User: The target is a Crp/Fnr family transcriptional regulator from Kibdelosporangium.

Target sequence: MRVAEIGTWVAVLRSGRVRVIGFDGGRIIATRGEGDILGEQALIDGKLRSATVQTDSPVRVLAVGVKEFDHVLGRHPRVMRVLCAVMSERLRQSDRALGSQGGDALTKVVRLLVSRAEDHGVRVEQGVSVNIGAQVNVARFLGVSRESVVRTLKALRDDGIISTRRGLVTIRDLDALRRRVE

Starting minibinder: SEEERKYLLSVANKLEKEAKEKGKSENEIEFIQEIKKILSSDEEDVSLGIIAVLLEYAKSIVN

Computed backbone of the complex, before any changes:
């Protein structure tokens, strides 16, 4: 059923899906499903509990009181620290999922780059150069968010697999690029 | 109870093994390991309900 609460519990969904309804008029601001956590922000900032949680289906949850949860974290600060690190990583994954209308922007970008390199790549001193054009158009073509394209290209650049210049990508290690998807 | 503690520890051990096999990040594996440390201690004031919540979250990470 639906629950509007001020940070009295933290829960994990064992099954089913819920909608998080924004305070400002009932807009759906998130959906949560199996394995997702609810109420964790109340542990961190003590606020932001004005959202309503509505069930989309029958749900099963494991829930605990915020005070008990806070007690465990206070006695085991390494748990809090690694939990924050995991949540930060999952936030980055959620950004990829939010921007990926297919959930696989890395695979799509890598396949595009490999395909363009094989079909129209120009051998240069640093590798194989391909023209991909504006990143917003790449995102539109691949059916993913612009932010996902940006993050994916940055990750490949940080690993030394590519270098980028406005509209041009130089693939420094085509084999490493292919390995990113298998 | 001791039965619950042993059950949760067996769950944590399985999740750690799966996380390592699937190549999850160091942070994800460390999260499970910290939970195991709590379960292996003789600290009786730990709420096993909270540990169960943490492990259910860990299960979603591993899957």
């Amino acid at each position: 059923m639906r629950v509007a609460e001020i940070g009295t519990w933290v829960a994990v969904l064992r099954s089913g899906r819920v909608r998080v309804i924004g305070f400002d008029g009932g807009r759906i601001i998130a959906t949560r499903g199996e394995g997702d956590i609810l109420g964790e922000q109340a542990l961190i900032d003590g606020k932001l509990r004005s959202a309503t949680v509505q069930t989309d289906s029958p749900v099963r949850v494991l829930a605990v009181g915020v005070k008990e949860f806070d007690h465990v974290l206070g006695r085991h600060p390494r748990v809090m620290r690694v939990l924050c690190a995991v949540m930060s990583e999952r936030l980055r994954q959620s950004d990829r999922a939010l921007g990926s209308q297919g959930g696989d922007a890395l695979t799509k970008v890598v396949r595009l780059l490999v395909s363009r390199a094989e079909d129209h790549g120009v051998r240069v001193e640093q590798g194989v150069s391909v023209n991909i054009g504006a990143q917003v158009n790449v995102a539109r073509f691949l059916g993913v968010s612009r932010e996902s394209v940006v993050r994916t290209l940055k990750a490949l650049r940080d690993d030394g697999i590519i270098s980028t210049r406005r509209g041009l990508v130089t693939i420094r290690d085509l084999d490493a690029l292919r390995r990113r998807v298998e | 109870s001791e039965e619950e503690r042993k059950y949760l520890l067996s769950v944590a051990n399985k999740l750690e093994k799966e996380a390592k096999e699937k190549g999850k990040s160091e942070n994800e594996i460390e999260f499970i390991q910290e939970i195991k440390k709590i379960l292996s201690s003789d600290e009786e004031d730990v709420s096993l309900g909270i540990i169960a919540v943490l492990l259910e979250y860990a299960k979603s990470i591993v899957n």

Reply: Every structure and binding outcome here is computed, not measured.

User: What does I38T/E56D do to the binder?

Reply: I38 sits in its second helix and E56 in its third; their contacts are unknown because the starting design has no reliable placement on the target. Predicted binding is weaker. The variant also lacks a dependable pose, so contacts cannot explain why.

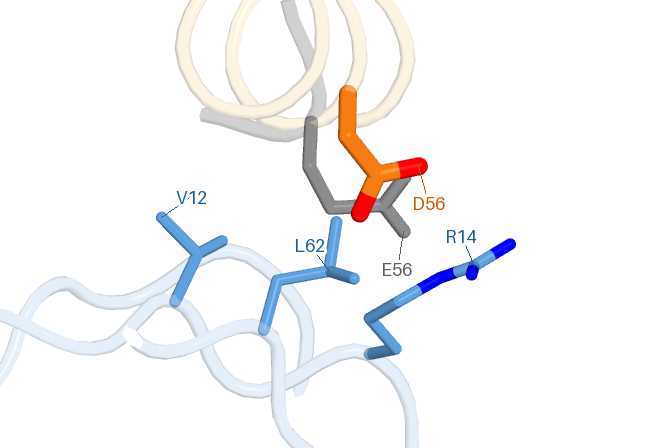
E56D near the target's V12, R14 and L62, with the old side chain gray, the new one orange and target residues blue. These views use one predicted model apiece and draw its polar contacts as dashes; only those that persist from model to model count as bonds in the text.

User: And F31E/E56R/S60E?

Reply: F31 belongs to the second helix and the others to the third, all without established partners. This variant is inferior by the score. It trades an aromatic ring for a charge and alters charges elsewhere, but its position is too uncertain to suggest a cause.

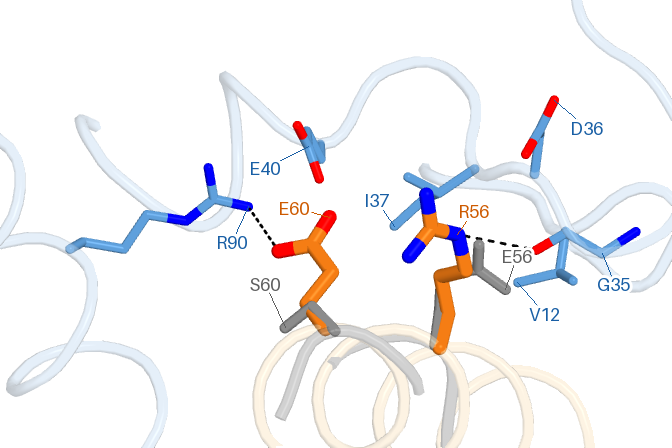
E56R/S60E near the target's V12, G35, I37, E40 and R90, with the old binder laid onto the new pose.

User: What about L54V/Y57W?

Reply: Both are third-helix residues with no known contacts. The variant is less likely to bind, by the model. One side chain shrinks and the other grows, and the docking remains unresolved.

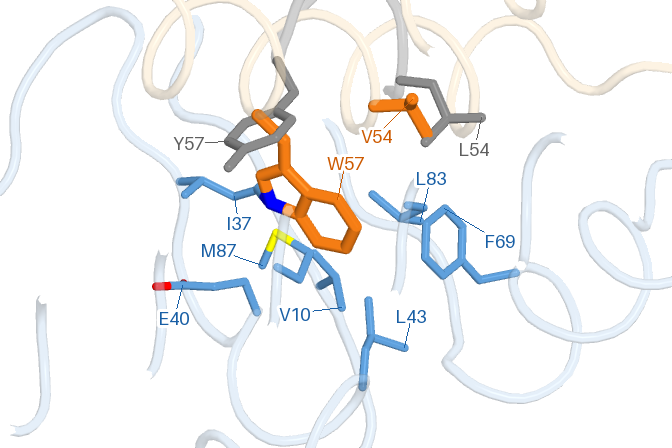
L54V/Y57W near the target's V10, I37, F69, L83 and M87.

User: What happens with A52G?

Reply: A52, also in the third helix, has no assignable partner. Predicted binding is about the same. Removing its methyl group yields no trustworthy pose, and the starting design remains the parent.

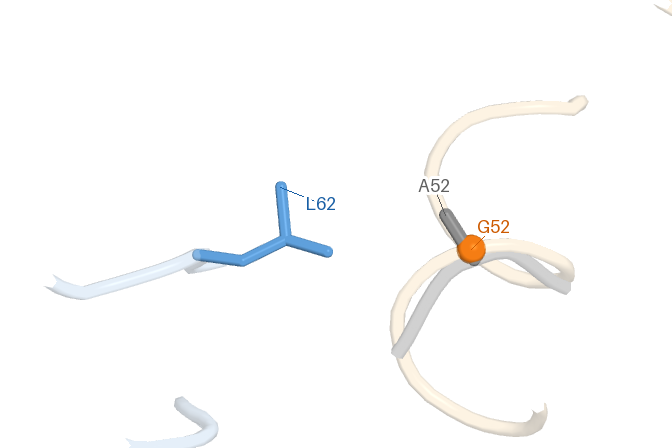
A52G beside the target's L62.

User: And I50A?

Reply: I50 is a branched hydrophobic residue in that same unplaced helix. The replacement is expected to enhance affinity greatly. The binder now docks clearly, with A50 against the target's helical residues F69 and V72. Alanine probably fits where isoleucine was too bulky to let the helix settle. This variant becomes the parent.

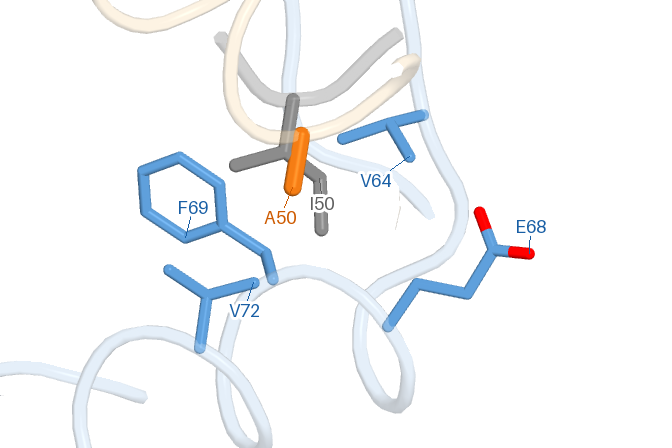
I50A among the target's V64, E68, F69 and V72.

User: How does E28M/A52G fare?

Reply: E28, in the second helix, rests on the target's V86 near the like-charged E89, while A52 grazes its L62. Predicted binding is weaker. M28 only brushes V86, G52 still grazes L62, and the binder's Y57 and S60 lose the target's R90, while its I61 loses V86. That loosening may outweigh any relief from repulsion, though neither replacement is isolated here.

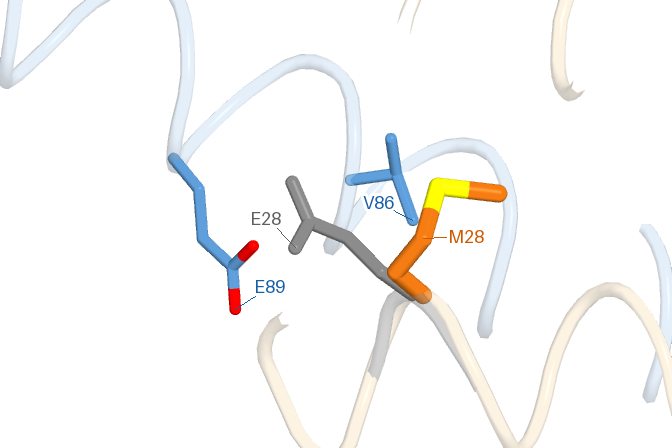
E28M beside the target's V86 and E89.

User: What about E56K/Y57L?

Reply: E56 lies against the target's strand residues V12, R14 and L62, forming a salt bridge with R14. Y57 spans the target's I37, L83, M87 and R90. The variant is inferior by the score. K56 shifts to I37, and L57 keeps only L83. The binder's E28 gains a salt bridge to R90, but that apparently cannot offset the lost R14 pairing and aromatic packing.

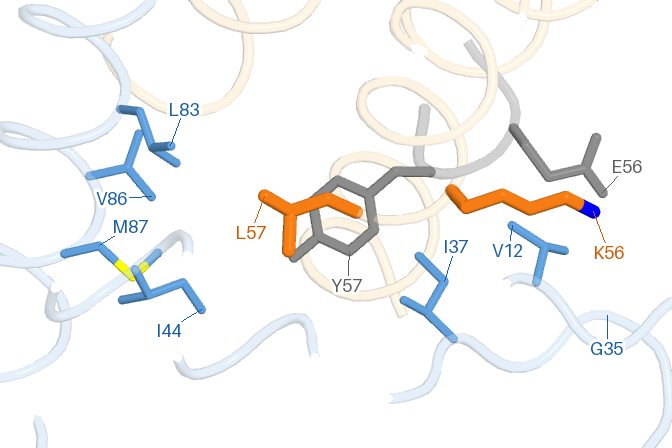
E56K/Y57L near the target's V12, I37, L83 and M87.

User: And V53F/S60E?

Reply: V53 nestles against the target's L62, A63, V64 and F69. S60 hydrogen-bonds to the target's R90 and G35 backbone. The variant is far less likely to bind, by the model. F53 reaches toward V10, V12 and I37, E60 loses those hydrogen bonds, and the binder's Y57 loses M87 and R90. Either larger side chain could be wedging the helix out of place.

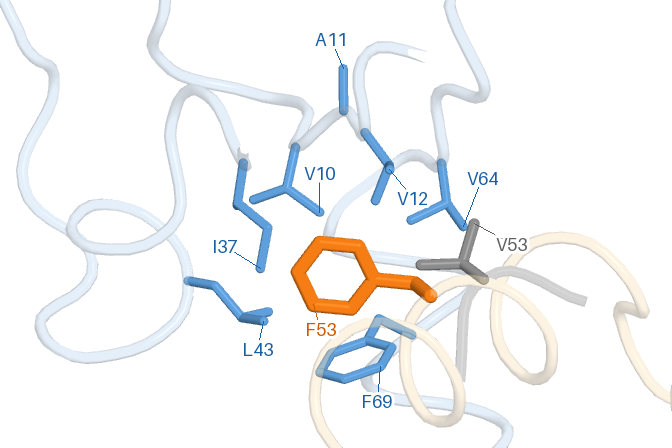
V53F among the target's V10, V12, I37, V64 and F69.

User: What does A50L/E56S do?

Reply: A50 meets the target's F69 and V72, and E56 pairs with its R14. Predicted binding is much weaker. The binder no longer docks reliably. Leucine may bring back the crowding suspected for isoleucine, but serine also removes the salt bridge, so either could contribute.

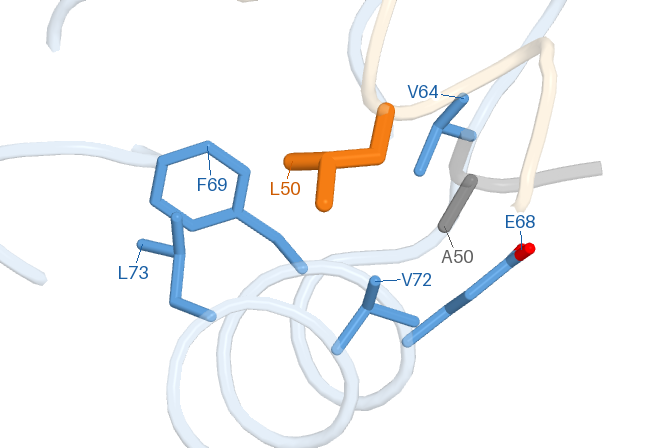
A50L near the target's V64, E68, F69, V72 and L73.

User: How about I51L/I61T?

Reply: In the third helix, I51 skims the target's V72, and I61 leans on its V86 and R90. The pair is expected to enhance affinity. L51 still skims V72, T61 touches its partners more lightly, and the binder's F31 gains contact with V86. The smaller threonine may let the second helix settle closer, though the replacements cannot be credited separately. Both pass into the new parent.

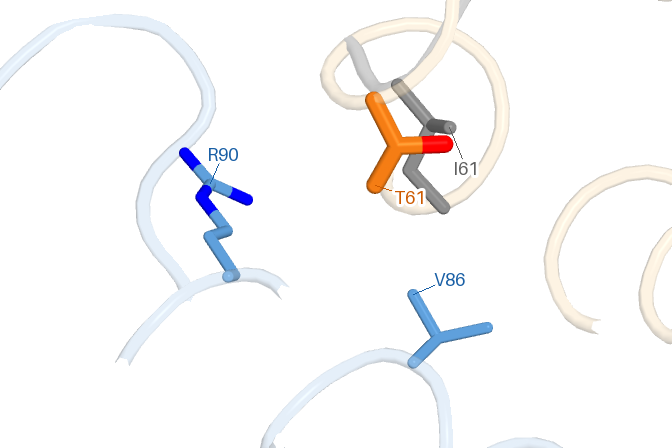
I61T beside the target's V86 and R90.

User: And K20I/S60A?

Reply: K20, in the first helix, has no lasting target contact, while S60 hydrogen-bonds to the target's G35 and R90. The variant is comparable by the score. I20 likewise has no partner, and A60 stays against G35 without those bonds. R90 instead engages the binder's E28, Y57 and T61, which may compensate. The parent stays as it is.

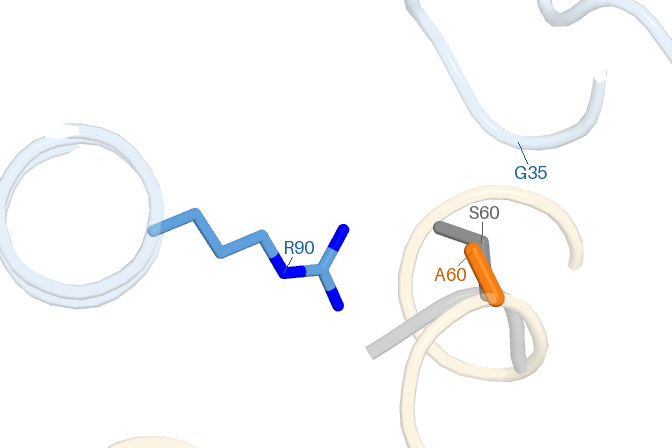
S60A beside the target's G35 and R90.

User: What about E28I/I38V/S60A?

Reply: E28 touches the target's V86 near E89, I38 rests on its loop residue H76, and S60 bonds to its G35 and R90. This variant is more likely to bind, by the model. I28 keeps V86 without the charge repulsion, V38 keeps H76, and A60 keeps G35. The binder's T61 now hydrogen-bonds to R90, and its E34 and L54 gain V82 and L83, respectively, although its N27 loses E89.

Closer hydrophobic packing may explain the gain. Removing the charge at 28 is no guarantee, since the E28M variant did not benefit. All three replacements are carried forward.

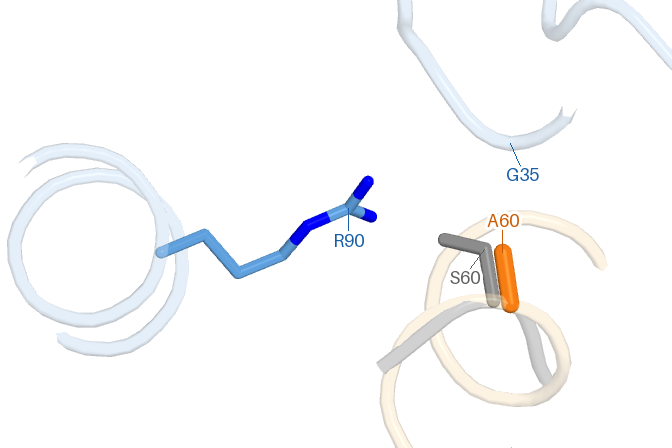
S60A with the target's G35 and R90.

User: What happens with A60L?

Reply: A60 sits against the target's G35. The replacement is expected to reduce affinity sharply. L60 still touches G35, so the contacts alone do not explain it. The helix probably approaches this strand too closely for leucine, whereas serine and alanine fit.

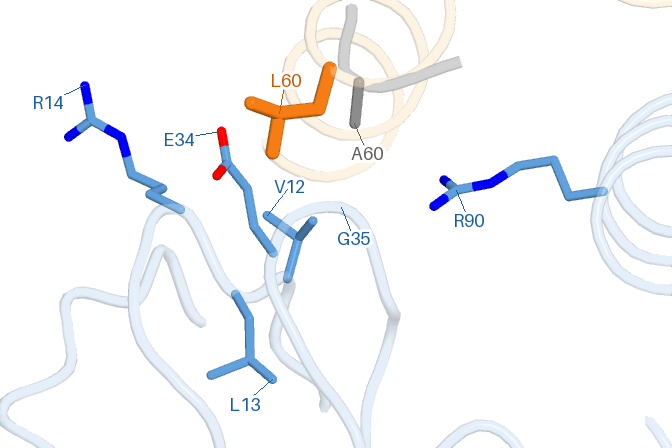
A60L near the target's V12, R14, E34, G35 and R90.

User: And A50Q/T61I?

Reply: A50 contacts the target's F69 and V72; T61 touches its V86 and hydrogen-bonds to R90. The variant is far inferior by the score, and its placement becomes uncertain. Isoleucine cannot make that hydrogen bond, but an earlier parent docked with I61. That makes the larger, polar glutamine in a tight hydrophobic spot the likelier cause.

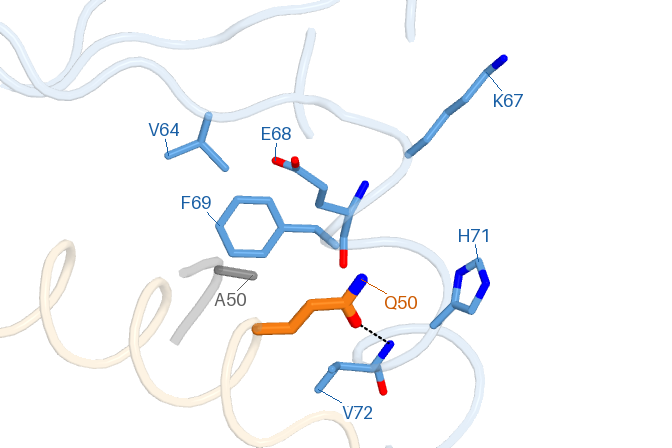
A50Q near the target's V64, E68, F69 and V72.

User: What about L51F/L54V/E56K?

Reply: L51 brushes the target's V72, L54 lies against its F69 and L83, and E56 pairs with its R14. Predicted binding is much weaker, and no dependable pose remains. Lysine could repel R14, valine could leave a gap, and phenylalanine could crowd V72, but their effects cannot be separated.

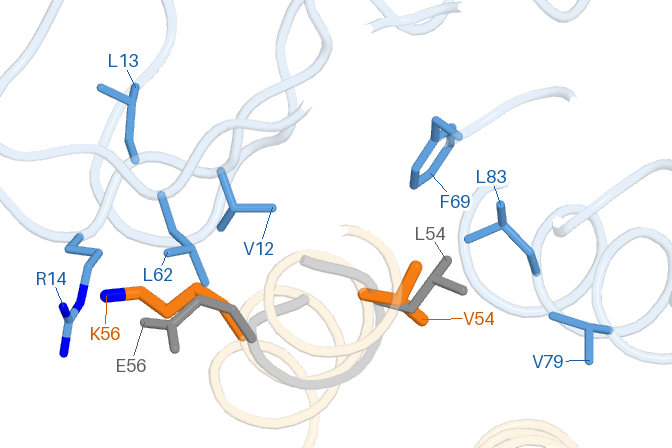
L54V/E56K near the target's R14, L62, F69 and L83, with the variant laid onto the earlier design's pose.

User: Which design is best overall?

Reply: The one carrying E28I/I38V/I50A/I51L/S60A/I61T. Its predicted binding is far stronger than the starting design's, and its interface is modelled with confidence.

Final sequence: SEEERKYLLSVANKLEKEAKEKGKSENIIEFIQEIKKVLSSDEEDVSLGALAVLLEYAKATVN

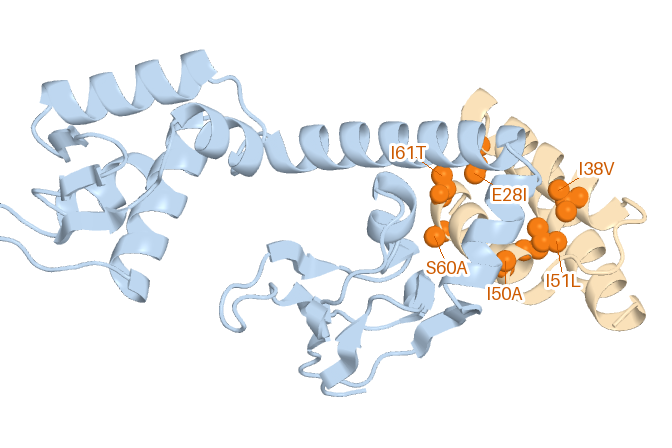
The final complex, with the target pale blue, the binder pale orange and side chains that differ from the start as orange spheres.

User: What does this target want from a binder?

Reply: The predictions favor a third helix with small side chains where it comes closest: alanine at 50 against the target's F69 and V72, and alanine or serine at 60 against its G35. Between them, the binder's V53 and L54 supply medium-sized hydrophobic groups around the target's F69, Y57 spreads an aromatic ring across I37, L83 and M87, and acidic E56 pairs with R14. The binder's T61 offers a hydroxyl to R90.

On the second helix, hydrophobic I28 and F31 cover the target's V86, V38 meets H76, and E34 pairs with R78. The binder's loop residue E43 adds a salt bridge to R75, though 34 and 43 are never varied.

Above all, the predictions favor avoiding bulk at 50 and 60, where single replacements give the clearest evidence. More tentatively, since these changes come only in combinations, they favor keeping the acid at 56 and avoiding enlargement at 53 or shrinkage at 54 and 57.